# Designing an antibody Fv against a Ciona coiled-coil-helix protein

The target is coiled-coil-helix-coiled-coil-helix domain-containing protein 7 from Ciona intestinalis, or possibly one domain of it. The site spans helical segments and an adjoining loop, with both hydrophobic and charged side chains.

Target sequence: MAGKKTTNYFNRDVNPCVEEQKESIACLEGNNYKKDKCNIPFANYQECVGFWKNVSRKRNQQGIQPAIPTLSEQEQIKRFLGDKLPYIALSDS

Starting Fv: VH: EVKLQQSGAELVKPGASVKLSCTASGFTVIKYYMHWVKQRPGQGLEWIGRIFAFFSFIKYDPKFQGKATITVDMYSNIAYLRLTSLTSEDTAVYYCGRKVRLTLLDLWGAGTTVTVSS VL: DIELTQSPSSVPVTLGESVSISCRSSTSYDDDGGPPTVYWFLQRPGQSPQLLIYYNNARQSGVSDRFSGSGSGTDFTLRISRVEAGDFGVYYCLQPLDDLPTFGSGTKLEIK

All structures and binding effects here are computed, with none measured. H: and L: mark the binder's heavy and light chains, numbered sequentially, and unprefixed residues are the target's. Each variant is compared with the baseline, the best design so far.

## Variant 1

What happens when H:L102N, L:G34L and L:N57Y are combined? H:L102 in CDR-H3 rests against N44 and E47, L:G34 in CDR-L1 has no lasting contact, and L:N57 in CDR-L2 grazes D36 and N39.

The variant comes out far behind in the prediction and is dropped. It cannot be placed reliably on the target, and no single substitution can be blamed.

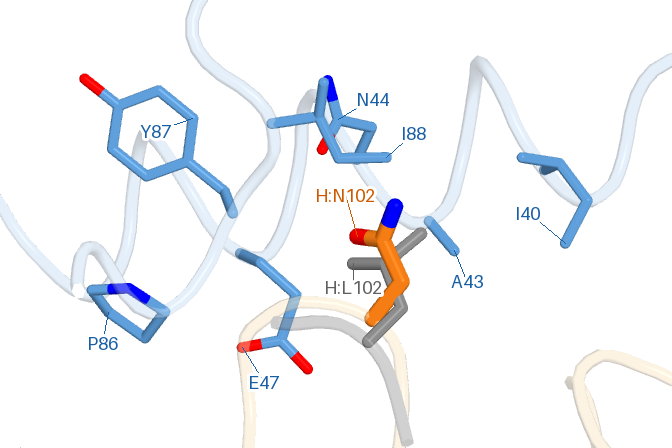
H:L102N, overlaid on the earlier pose near N44 and E47, with the old side chain gray, the new one orange and target residues blue. Each close-up shows one of several predicted models, with close polar atoms joined by dashes; a bond that most other predictions lack is treated as absent in the text.

## Variant 2

H:F57 in CDR-H2 lies against F51, N54, V55 and K58. How does H:F57W fare?

It is predicted to bind more weakly, so phenylalanine stays. No dependable pose emerges; the larger indole may not fit against this helix.

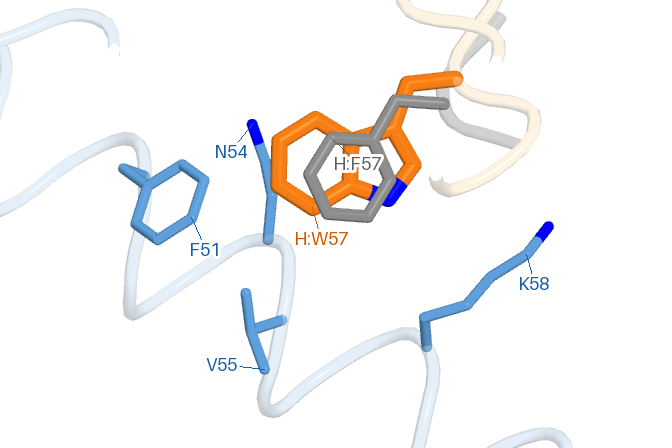
H:F57W beside F51, N54, V55 and K58.

## Variant 3

H:K99 in CDR-H3 forms a salt bridge with E47. What does H:K99E do?

Predicted binding is far weaker, and lysine is kept. The pose becomes uncertain, plausibly because an attractive charge pair gives way to two repelling carboxylates.

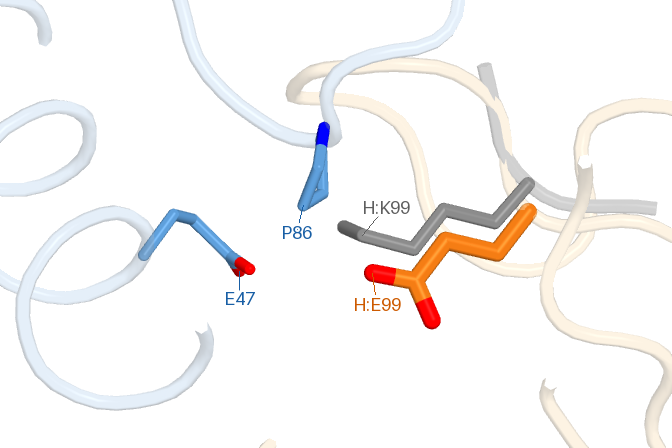
H:K99E near E47 and P86.

## Variant 4

What follows from L:G33R, at a CDR-L1 glycine that only brushes Q46?

The prediction is essentially unchanged, as is the baseline. A hydrogen bond involving backbone forms with Q46, but arginine's charge finds no evident partner.

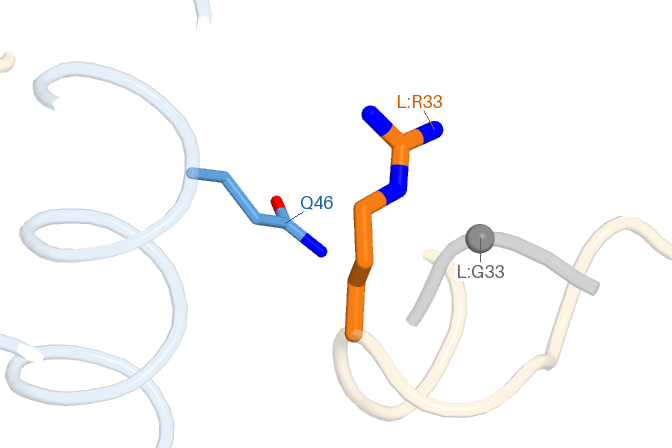
L:G33R beside Q46.

## Variant 5

How does H:L102N fare alone, replacing the leucine that meets N44 and E47?

It comes out behind in the prediction and is set aside, with no trustworthy pose. Leucine's nonpolar bulk probably covers this surface better than a small amide does. The loss is milder than in variant 1, suggesting that the light-chain pair added to that setback.

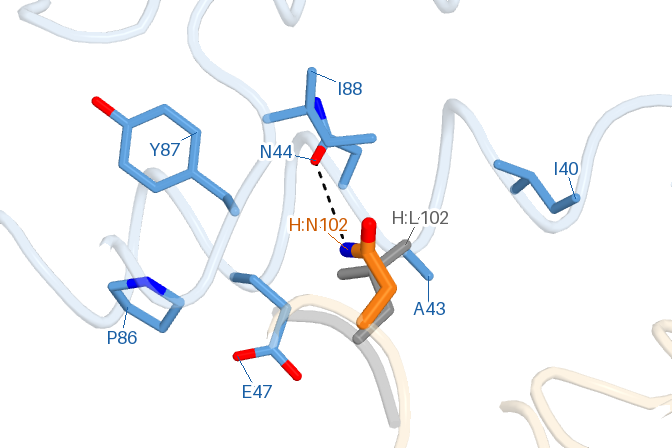
H:L102N near N44, E47 and Y87.

## Variant 6

H:F52 in CDR-H2 contacts the hydrophobic F51 and L81. What is the effect of H:F52W?

The variant is level with the baseline in the prediction and is not adopted. Tryptophan keeps both contacts and adds P86, but H:K31 loses F80, H:Y33 loses P86 and H:F55 loses V55. These shifts may cancel out.

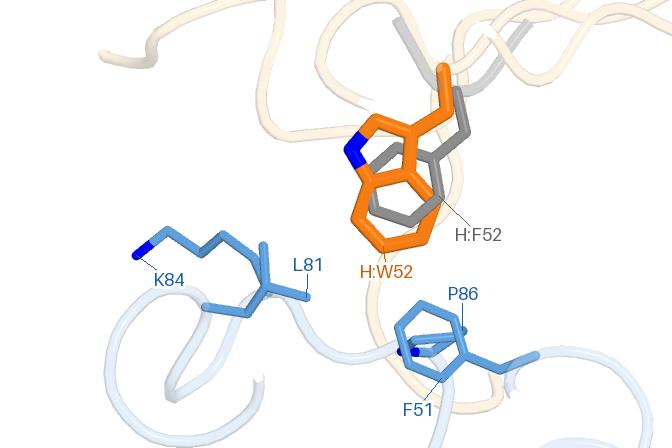
H:F52W among F51, L81 and P86.

## Variant 7

The framework residue L:Y54 skims I40. What does L:Y54F change?

Predicted binding stays about the same, and tyrosine remains. Phenylalanine settles against I40, but this nonpolar contact apparently adds little.

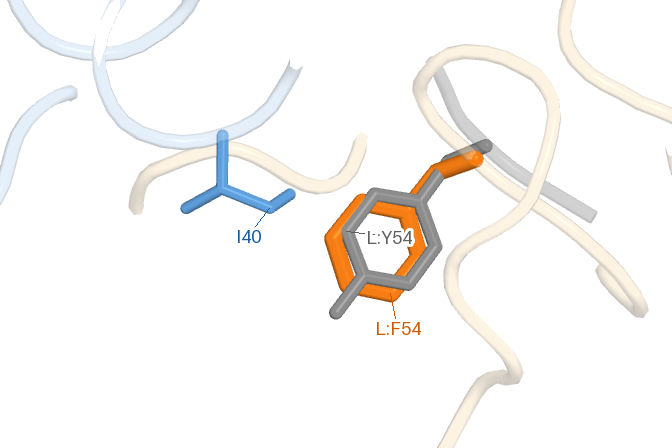
L:Y54F next to I40.

## Variant 8

What comes of L:D98L, where the CDR-L3 aspartate lightly touches N54?

The prediction hardly moves, so the baseline holds. Leucine only grazes G50, probably too little contact to reward a hydrophobic side chain, although H:K99 gains contact with P86.

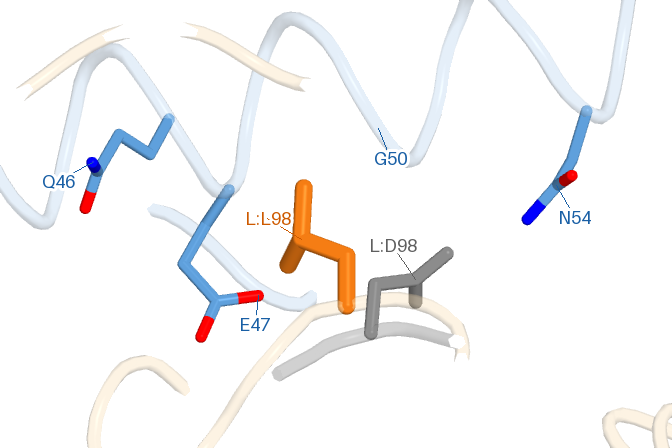
L:D98L near G50 and N54.

## Variant 9

L:G34 has no steady partner on the target. How does L:G34F compare?

It is predicted to bind more tightly and becomes the baseline. The ring lies against Y45, Q46 and V49, likely burying helix surface that glycine left uncovered. Leucine here was tried only alongside other substitutions, so its own effect is unknown.

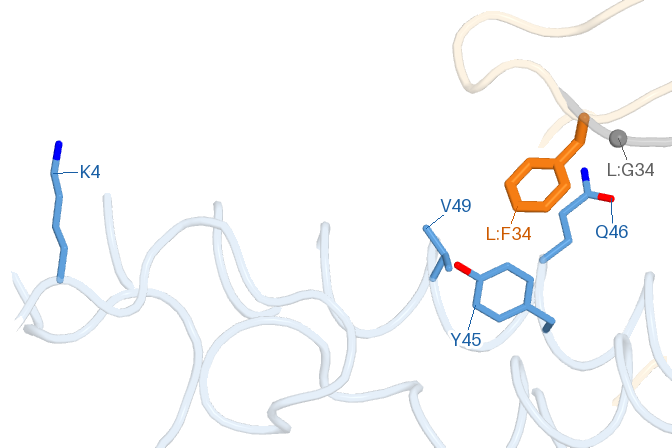
L:G34F against Y45, Q46 and V49.

## Variant 10

What do L:D30T, L:F34Y and L:Y55F do together? L:D30 in CDR-L1 brushes Q46, and L:F34 covers Y45, Q46 and V49. L:Y55 in CDR-L2 contacts A43 and E47, hydrogen-bonding to the latter.

The combination comes out behind in the prediction and is discarded. L:T30 still brushes Q46, while L:Y34 trades V49 for F42. L:F55 keeps A43 and gains a backbone-mediated hydrogen bond with N39, but loses E47. The salt bridge from L:D32 to K53 also disappears. The lost polar contacts may explain the decline, though no substitution is isolated.

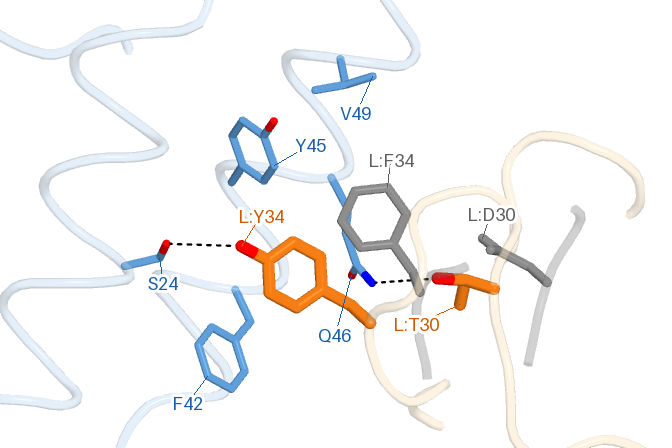
L:F34Y and L:D30T near F42, Y45, Q46 and V49.

## Variant 11

What if the ring touching F51 and L81 gains a hydroxyl through H:F52Y?

There is no clear change in predicted binding, and phenylalanine is retained. Tyrosine keeps F51 but loses L81. With variant 6, this suggests that the position tolerates different aromatic rings.

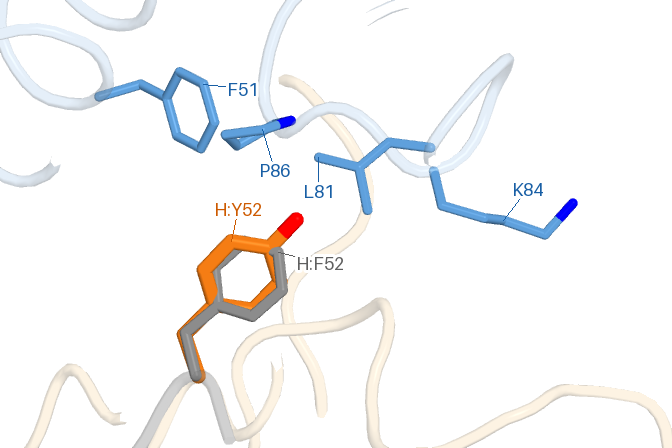
H:F52Y near F51 and L81.

## Variant 12

How does H:K99W fare in place of the lysine paired with E47?

Predicted to bind far more weakly, it is rejected, and its pose is unresolved. Both an acidic and a bulky neutral replacement cost heavily here, pointing to the salt bridge as a likely anchor.

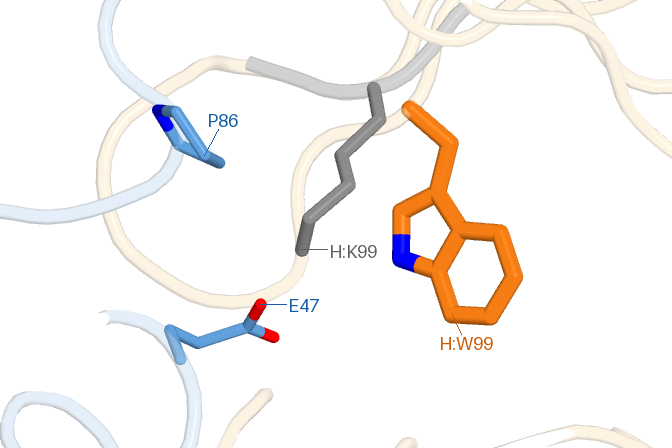
H:K99W near E47 and P86.

## Variant 13

What results from L:Y55R, L:N56R and L:A58I in CDR-L2? L:Y55 contacts A43 and hydrogen-bonds to E47, while L:N56 and L:A58 skim N39 and I40, respectively.

The prediction puts this variant behind, leaving the baseline in place. L:R55 keeps A43, hydrogen-bonds to Q46 and forms a salt bridge with E47. L:R56 pairs with D36, L:I58 meets N39 and I40, and H:S56 gains a hydrogen bond involving backbone with K58. These contacts do not explain the decline.

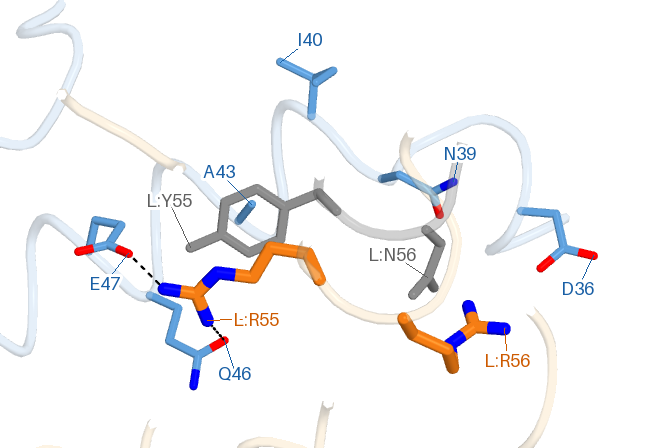
L:Y55R and L:N56R near D36, Q46 and E47.

## Variant 14

How do H:F54Y, H:F55L and H:F57L act together in CDR-H2? H:F54 touches F80; H:F55 meets F51, V55, I77 and L81; and H:F57 meets F51, N54, V55 and K58.

The trio comes out ahead in the prediction and is carried forward. H:Y54 covers F80 and L81, H:L55 keeps F51 and I77, and H:L57 keeps N54, V55 and K58. H:S56 gains a backbone-mediated hydrogen bond with K58, and L:D99 a salt bridge with R57. Smaller side chains may let the loop seat better, consistent with variant 2, but the credit belongs to the set.

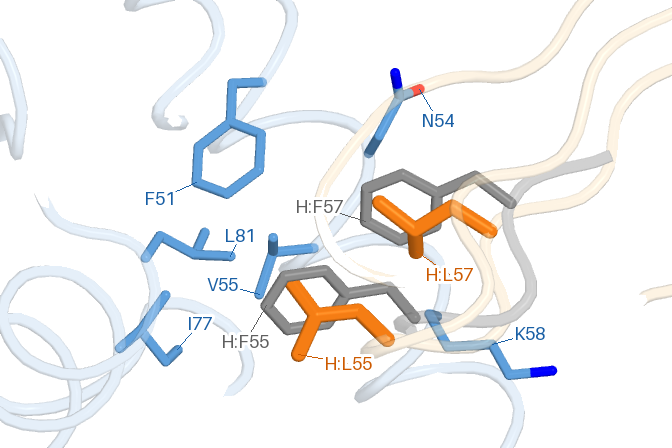
H:F55L and H:F57L beside F51, V55, K58 and I77.

## Variant 15

H:V100 in CDR-H3 makes no consistent target contact. What does H:V100H do?

Tighter binding is predicted, and the substitution is kept. Histidine only grazes D83, while H:L102 gains contact with Y87. The benefit may be indirect, through the positioning of CDR-H3.

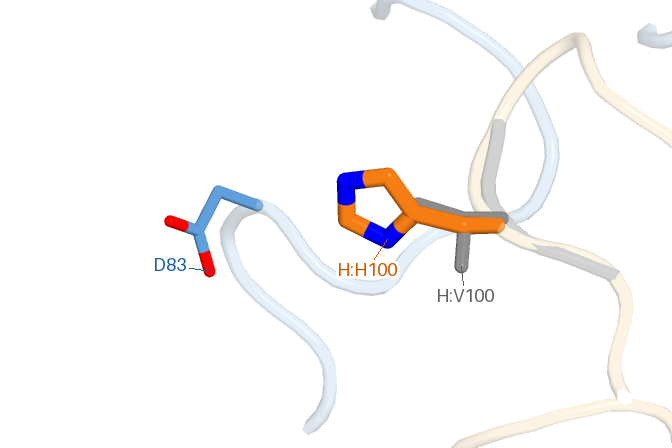
H:V100H near D83.

## What the predictions favor

The best design is variant 15, carrying H:F54Y, H:F55L, H:F57L, H:V100H and L:G34F. It comes out far ahead of the start in the prediction, with a confidently modelled interface.

Final Fv: VH: EVKLQQSGAELVKPGASVKLSCTASGFTVIKYYMHWVKQRPGQGLEWIGRIFAYLSLIKYDPKFQGKATITVDMYSNIAYLRLTSLTSEDTAVYYCGRKHRLTLLDLWGAGTTVTVSS VL: DIELTQSPSSVPVTLGESVSISCRSSTSYDDDGFPPTVYWFLQRPGQSPQLLIYYNNARQSGVSDRFSGSGSGTDFTLRISRVEAGDFGVYYCLQPLDDLPTFGSGTKLEIK

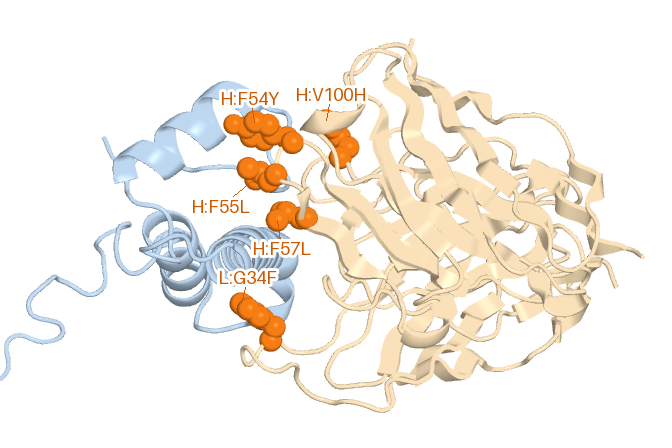
The final complex, with the target pale blue, the binder pale orange and the changed side chains as orange spheres.

The predictions favor hydrophobic coverage of F51, V55, I77, F80 and L81 by CDR-H2: an aromatic ring at H:52, with H:Y54, H:L55 and H:L57 as a set. They also favor phenylalanine at L:34 over Y45, Q46 and V49.

Around E47, the preferred arrangement is positively charged H:K99, nonpolar H:L102 and hydrogen-bonding L:Y55, though the last was never changed alone. Histidine is favored at H:100, beside the target's loop. Salt bridges from L:D32 to K53 and L:D99 to R57 complement the helix's basic residues, but were not tested directly.

The predictions argue against glutamate or tryptophan at H:99, asparagine at H:102 and tryptophan at H:57. Extra contacts alone, even the salt bridges in the CDR-L2 combination, do not ensure tighter predicted binding.